# Shaping a nanobody against a bacterial CsbD family protein

The target was a bacterial protein of the CsbD family. Its binding site combined helical surfaces with two loops and mixed greasy side chains with charged ones.

Target sequence: MGTTPNRLETHWPLLRSRILQEWKRLSADDLDRTGMQFDQLVHLIRTRYGGRVEIIQEAAIRDALNRILQEIET

Starting nanobody: QVQLQESGGGLVQPGGSLRLSCAASGTTSSFNLMGWYRQAPGKERELVASIAYGGNTNYAESVEGRFTISRDNVKNTLYLQMNSLKPEDTAMYYCRDIFHDSWGQGTQVTVSS

Modelled complex:
């Protein structure tokens, strides 16, 4: 399971650029440290945007990433 | 550049209703997660409700059942329908593009008899 290239690995240059544009709290170094793993990217975003009183569901993060991937793949 | 413009605030009696609107525009955001926040005098800004592009919503416990967030993805407009308003809902209400960290200027809602 972990040996098959995922969608992030396939599209990384464009995805990385789009993520930096869409999520202003993330740095390029942050993204590179995710190892192009989807769950690690979701965790990174959740951590940076999940403040003390903010309730940001992982579903919203996953939906946003999938939309960006879909735009890139088409 | 993202621009967010709120409207629809005002003075209303307890038990009344208001509908807030937020016109969103810009080329650097897909508006994936939008929200309404509010700040009463002397308090921290708090999340009221959020809505993802796909329609998934989340509400603060204090407003659930009374407020409804919605969006029009064609017009890039965010709405907050506020029913059964209480004096404790009095605050400046802000539209936010949550992932992009962009804020509107705010619209005042005052609930007073």
């Amino acid at each position: 399971m972990g040996t098959t290239p995922n969608r992030l690995e396939t599209h990384w240059p464009l995805l990385r650029s789009r993520i930096l544009q869409e999520w202003k709290r993330l740095s390029a170094d942050d993204l590179d440290r995710t190892g192009m793993q989807f769950d690690q990217l979701v965790h990174l975003i959740r951590t940076r945007y999940g403040g003390r009183v903010e309730i940001i569901q992982e579903a919203a993060i996953r939906d946003a990433l999938n939309r960006i991937l879909q735009e890139i793949e088409t | 550049q993202v621009q967010l413009q709120e409207s629809g605030g005002g003075l209303v009696q307890p038990g009344g209703s208001l509908r807030l609107s937020c016109a969103a525009s810009g080329t650097t955001s897909s508006f994936n997660l939008m929200g309404w926040y509010r700040q009463a005098p002397g308090k921290e800004r708090e999340l009221v409700a959020s809505i993802a592009y796909g329609g998934n919503t989340n509400y603060a416990e204090s407003v659930e059942g009374r407020f409804t967030i919605s969006r029009d993805n064609v017009k890039n407009t965010l709405y907050l329908q506020m029913n059964s308003l209480k004096p404790e809902d009095t605050a400046m209400y802000y539209c936010r593009d949550i992932f992009h960290d962009s804020w509107g200027q705010g619209t005042q809602v005052t609930v007073s008899s």

Every structure here was computed, and every verdict on binding came from those models rather than from measurement. Residues are numbered sequentially along each chain, not by an antibody scheme.

At the start, the nanobody's CDR1 and CDR2 loops lay along the target helix bearing A64 and R67. CDR3 placed F99 among target W23, Y49, I56 and I61, while binder R96 and D101 formed salt bridges with target E54 and R25. A script chose the substitutions, always applying them to the best design so far, called the parent.

## 1. N32S and I98R

Swapped into the parent, N32S in CDR1 and I98R in CDR3 impaired predicted binding. The arginine gained a salt bridge to target E54 and a hydrogen bond to the Y49 backbone, where isoleucine had only grazed the surface. The shorter serine, however, lost asparagine's hydrogen bond to target R67. That loss, or the cost of confining a charge beside target I56, may have outweighed the gains.

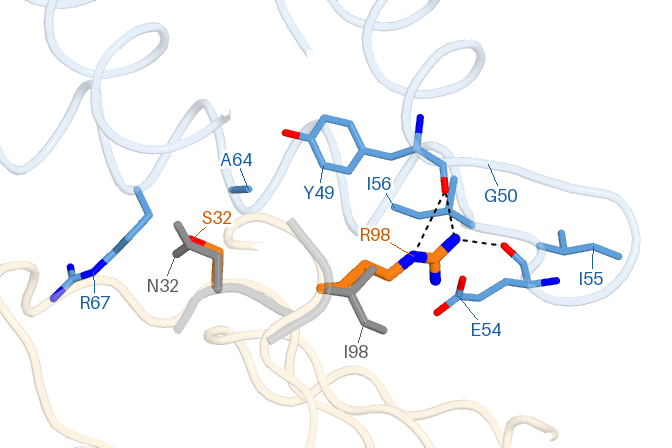
I98R and N32S near target Y49, E54, I56 and R67, with old side chains gray, new ones orange and target residues blue. In every panel, a dashed line is a polar contact in that particular model; some don't hold up in repeat predictions, and the text doesn't count them.

## 2. G54S and F99W

G54S in CDR2 with F99W in CDR3 was likely an improvement. Serine supplied a hydroxyl that hydrogen-bonded to target D63. Tryptophan kept phenylalanine's hydrophobic partners and also reached target I45, A60 and A64, suggesting that the pocket had room for a larger ring. Both were carried forward.

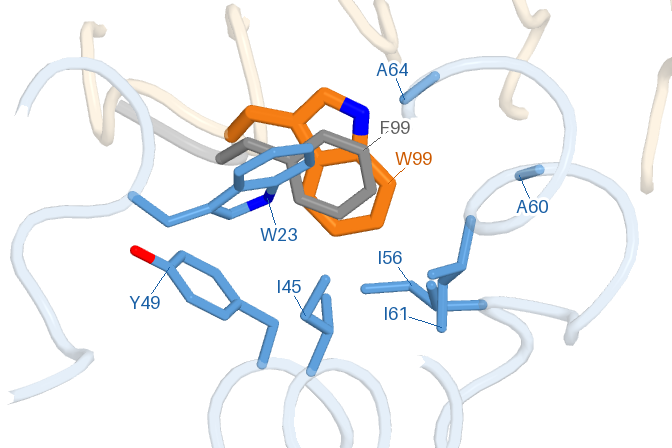
F99W among target W23, I45, Y49, I56 and I61.

## 3. F31G and A52V

Carrying F31G and A52V, the modelled complex appeared less stable than the parent. In CDR1, F31 had rested against target E22, A64, R67 and I68, and glycine kept no steady contact. Valine in CDR2 gained contact with target A60 and D63, but apparently too little to pay for a bare patch and a floppier loop.

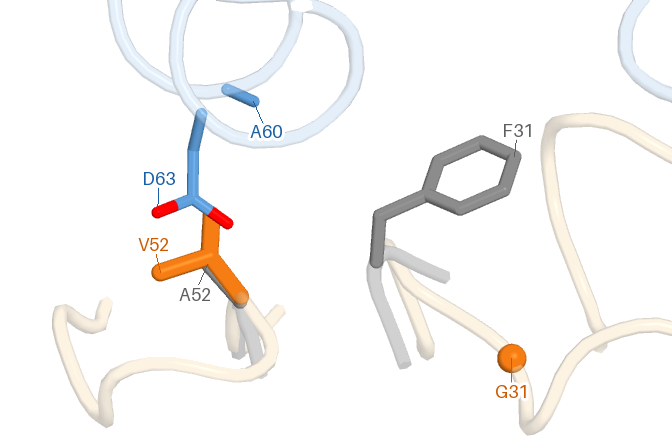
F31G and A52V with target A60 and D63, the old binder laid onto the new pose.

## 4. Y53H and H100Y

Introducing Y53H and H100Y weakened predicted binding. In CDR2, histidine added a hydrogen bond to target R67. In CDR3, tyrosine leaned on target K24 and replaced H100's hydrogen bond to E22 with one between backbones. Binder F31 also slipped away from target E22 and A64, so disturbed CDR1 packing may have contributed.

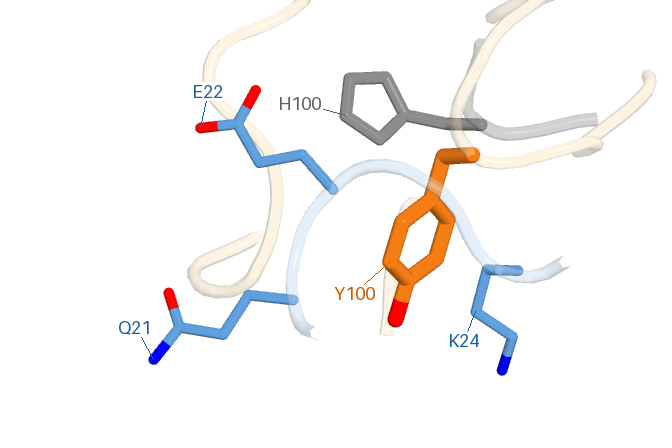
H100Y beside target Q21, E22 and K24.

## 5. L33W and N58Y

L33W with N58Y was likely a major setback. The model could no longer place the nanobody reliably. In the parent, L33 of CDR1 fitted against target I56 and A60, and N58 of CDR2 hydrogen-bonded to Q57. Bulky rings could have crowded this stretch, though neither was tested alone.

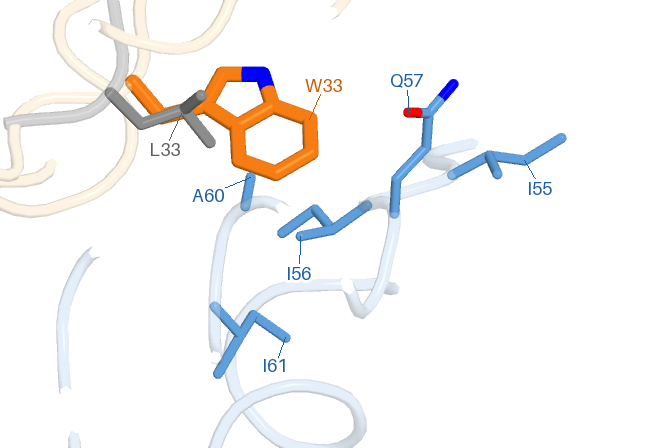
L33W near target I56, Q57 and A60.

## 6. T28I, F31A and N58D

With T28I, F31A and N58D, the predicted complex looked more stable than the parent. Position 28 made no steady contact before or after, and aspartate preserved the hydrogen bond to target Q57. Unlike glycine, alanine at 31 still touched target E22, A64 and I68. Binder S29 and W99 both gained contact with target E22, perhaps because the smaller residue let the loops settle differently. All three substitutions joined the parent.

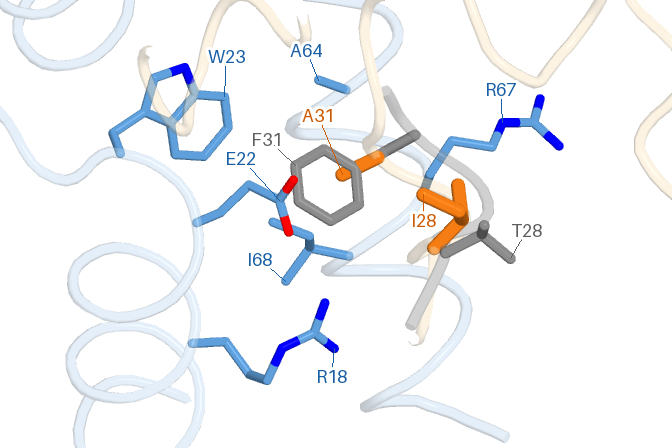
F31A and T28I with target E22, A64, R67 and I68.

## 7. R96Y and I98Y

Placed in CDR3, R96Y and I98Y sharply reduced predicted binding. Y96 traded the salt bridge with target E54 for a hydrogen bond to R25, while Y98 touched target I56 as isoleucine had. Binder A31 and W99 both lost target E22, hinting that the added rings displaced the loops.

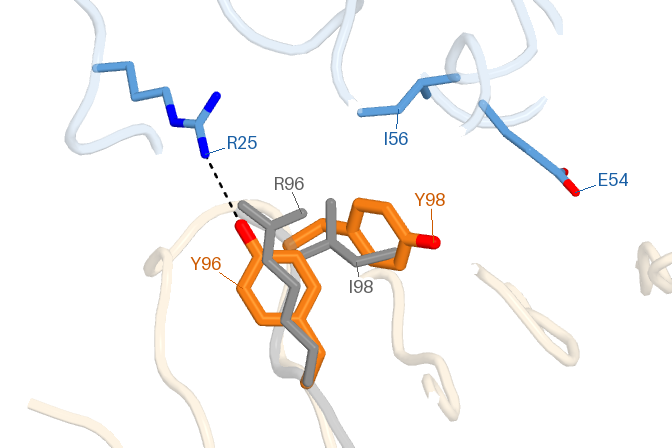
R96Y and I98Y near target R25, E54 and I56.

## 8. D58N and R96G

D58N with R96G was probably a wash. Asparagine held the hydrogen bond to target Q57 and added contact with I55. Glycine gave up the salt bridge to target E54, but also removed a positive charge from beside target R25, and those effects may have cancelled. The parent stayed.

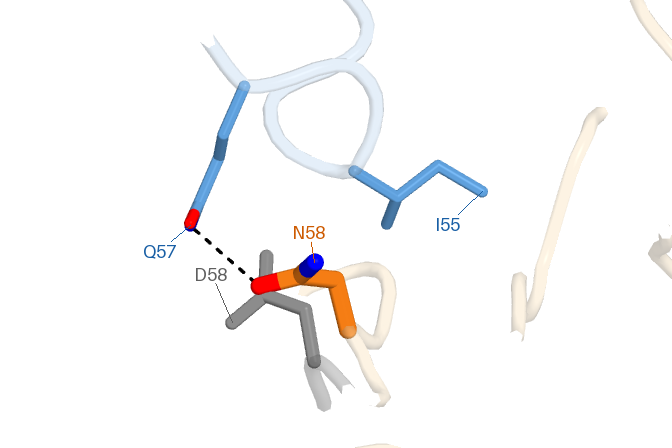
D58N beside target I55 and Q57.

## 9. S30V and H100Q

Bearing S30V and H100Q, the computed complex appeared more stable than the parent. In CDR1, valine exchanged a hydrogen bond to target E71 for contact with R67, whose long side chain offers nonpolar surface. In CDR3, glutamine hydrogen-bonded to the backbone of target Q21 as well as E22, a good use for a flexible amide at a helix end. Neighbouring W99 gained a backbone hydrogen bond with target K24. Both substitutions were kept.

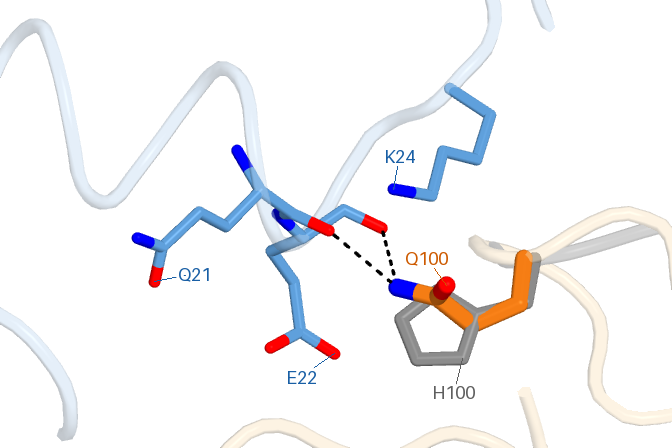
H100Q with target Q21, E22 and K24.

## 10. W99Y and D101Y

Swapping in W99Y and D101Y severely impaired predicted binding. No dependable arrangement of the complex emerged. The pair shrank the ring in the hydrophobic pocket and removed the acid paired with target R25, and either could have unseated CDR3.

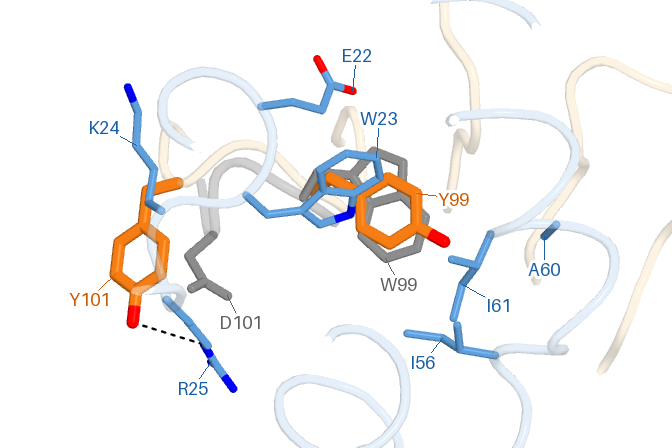
W99Y and D101Y near target W23, R25, I56 and I61.

## 11. L33M and D101H

L33M with D101H was likely a large step backward. Methionine retained target A60 but lost I56, which branched leucine had reached. Histidine still hydrogen-bonded to target R25, but lacked the negative charge for a salt bridge. Even similar-looking replacements had weakened both a hydrophobic and an ionic contact.

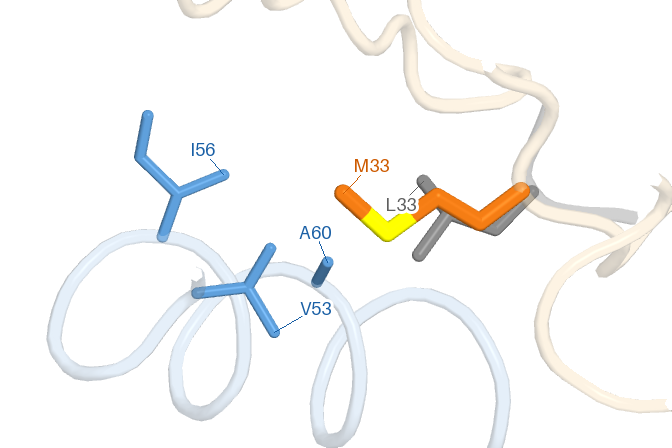
L33M near target V53, I56 and A60.

## 12. Y53F, S54F and W99M

Carrying Y53F, S54F and W99M, the modelled complex seemed far less stable than the parent. In CDR2, F53 lost its faint touch on target R67, while F54 moved against it. Methionine at 99 preserved the backbone hydrogen bonds but lost target E22, I45, I56 and I61. An underfilled pocket was the most plausible cause.

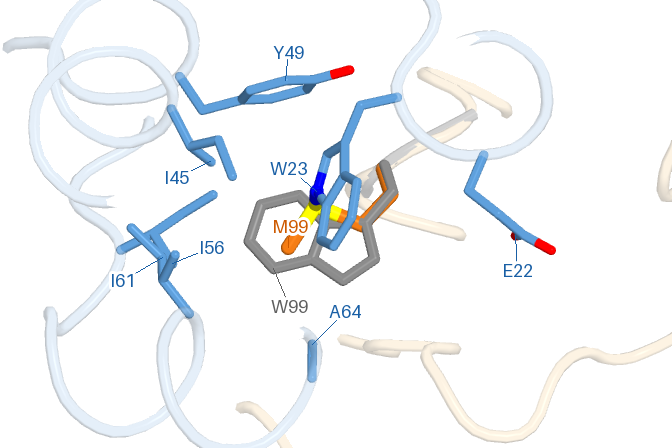
W99M among target W23, I45, Y49, I56 and I61.

## 13. A31L and I98V

Added to the parent, A31L and I98V greatly weakened predicted binding. Leucine kept alanine's partners and reached target R67, but binder S29 lost its hydrogen bond to R18 and binder V30 left R67. The shorter valine at 98 only brushed target I56. Size alone could not explain the result at 31, since phenylalanine had fitted there earlier.

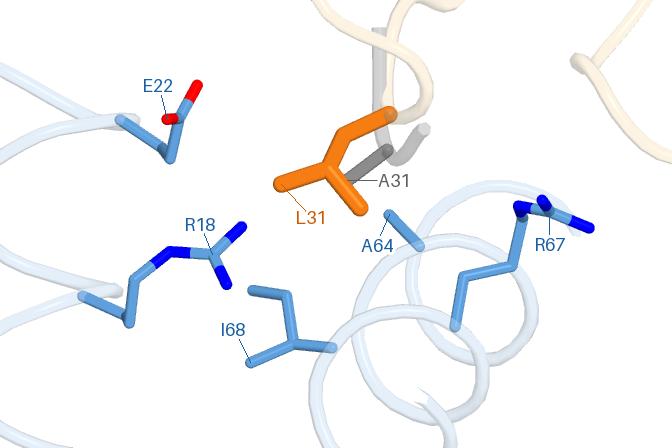
A31L with target E22, A64, R67 and I68.

## 14. S54R, W99L and Q100Y

The combination of S54R, W99L and Q100Y was likely a severe setback. Its placement on the target was uncertain, so the new contacts could not be read. Leucine offered less to fill the pocket, tyrosine lacked the amide that bound the target backbone, and arginine risked repulsion from target R67.

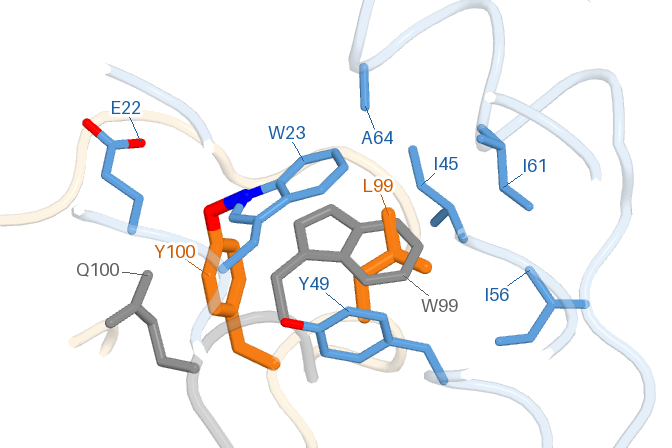
W99L and Q100Y near target E22, W23, Y49 and I56.

## 15. S29Y, R96W and W99L

With S29Y, R96W and W99L, the predicted complex looked much less stable than the parent. The model found no convincing pose. S29 had hydrogen-bonded to target R18 and E22, a role that a long tyrosine might struggle to copy. The pocket again lost its tryptophan, and a new one at 96 evidently did not compensate.

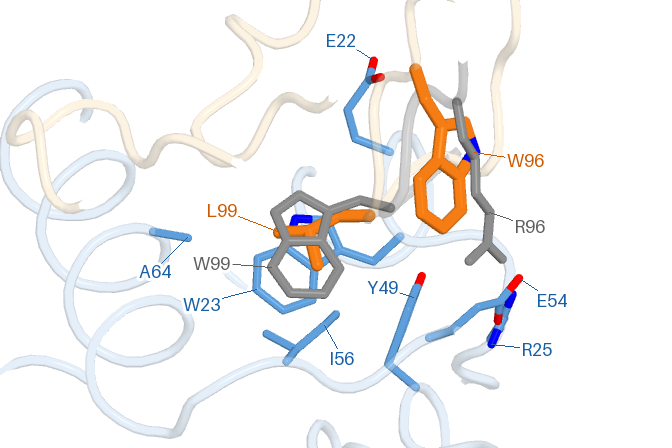
W99L and R96W near target W23, R25, Y49 and E54.

## 16. S54A and R96S

Substituting S54A and R96S left predicted binding about unchanged. Alanine, like serine in this parent, only skimmed target D63 and R67. S96 made no steady contact, while framework residue L47 of the binder picked up target I55 and I56. As in design 8, the salt bridge to target E54 seemed dispensable, and the parent was retained.

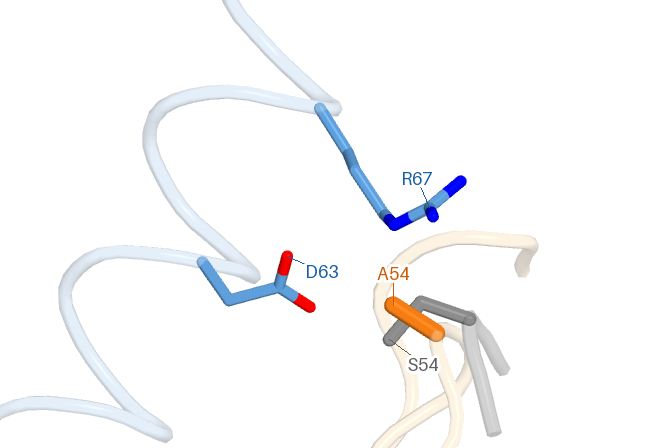
S54A beside target D63 and R67.

## 17. V30R and Y53W

V30R with Y53W likely made little difference. Residue 30 exchanged its nonpolar contact with target R67 for a hydrogen bond through its backbone, and tryptophan at 53 leaned more fully on R67. Binder A31 lost target E22. This edge seemed to accommodate large residues without rewarding them, and neither was kept.

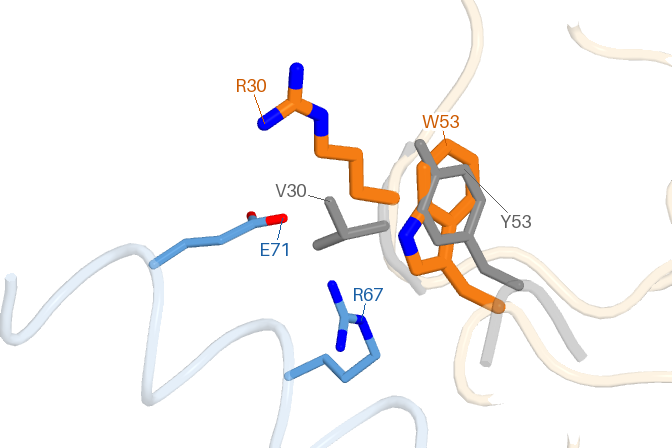
V30R and Y53W near target R67 and E71.

## 18. S29N, A31K and Y53R

Carrying S29N, A31K and Y53R, the computed complex appeared far less stable than the parent. No trustworthy pose was obtained. Lysine put a charge where alanine had met target A64 and I68, arginine added another near R67, and asparagine altered the partner of R18 and E22. Any of these might have contributed.

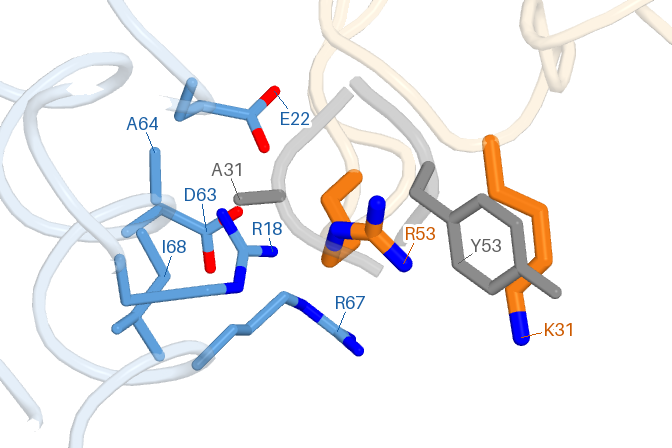
A31K and Y53R near target E22, A64, R67 and I68, the variant laid onto the earlier design's pose.

## What the target wants

Design 9 was the best overall, with a confidently modelled interface and far better predicted binding than the start. It carried T28I, S30V, F31A, G54S, N58D, F99W and H100Q.

Final nanobody: QVQLQESGGGLVQPGGSLRLSCAASGTISVANLMGWYRQAPGKERELVASIAYSGNTDYAESVEGRFTISRDNVKNTLYLQMNSLKPEDTAMYYCRDIWQDSWGQGTQVTVSS

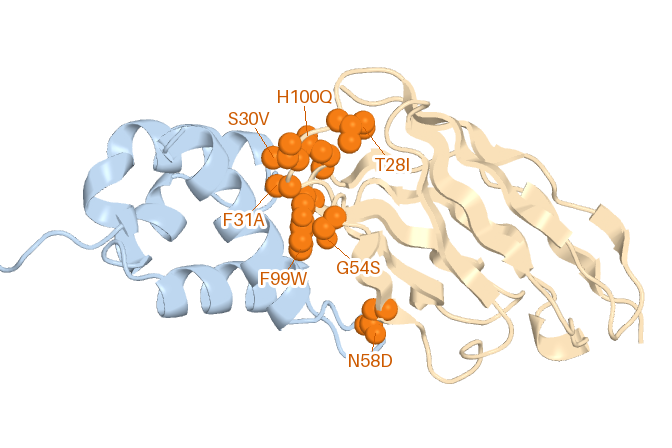
The final complex, with the target pale blue, the binder pale orange and side chains that differ from the start as orange spheres.

Because substitutions always came in groups, individual credit remained an inference. The predictions favored tryptophan at binder position 99, filling the pocket of target W23, I45, Y49, I56 and I61, with L33 and I98 covering I56. Beside it, they favored an amide at 100 for the backbone of target Q21 and E22, and an acid at 101 for R25.

In CDR1, the models preferred a small hydrogen-bonding residue at 29 for target R18 and E22, and alanine at 31 against A64 and I68. Binder position 30 accepted valine or arginine, and 58 accepted aspartate or asparagine facing target Q57. Position 96 tolerated small residues, while designs with rings there fared badly. Above all, the predictions argued against shrinking W99, losing the charge of D101, or replacing L33 or I98.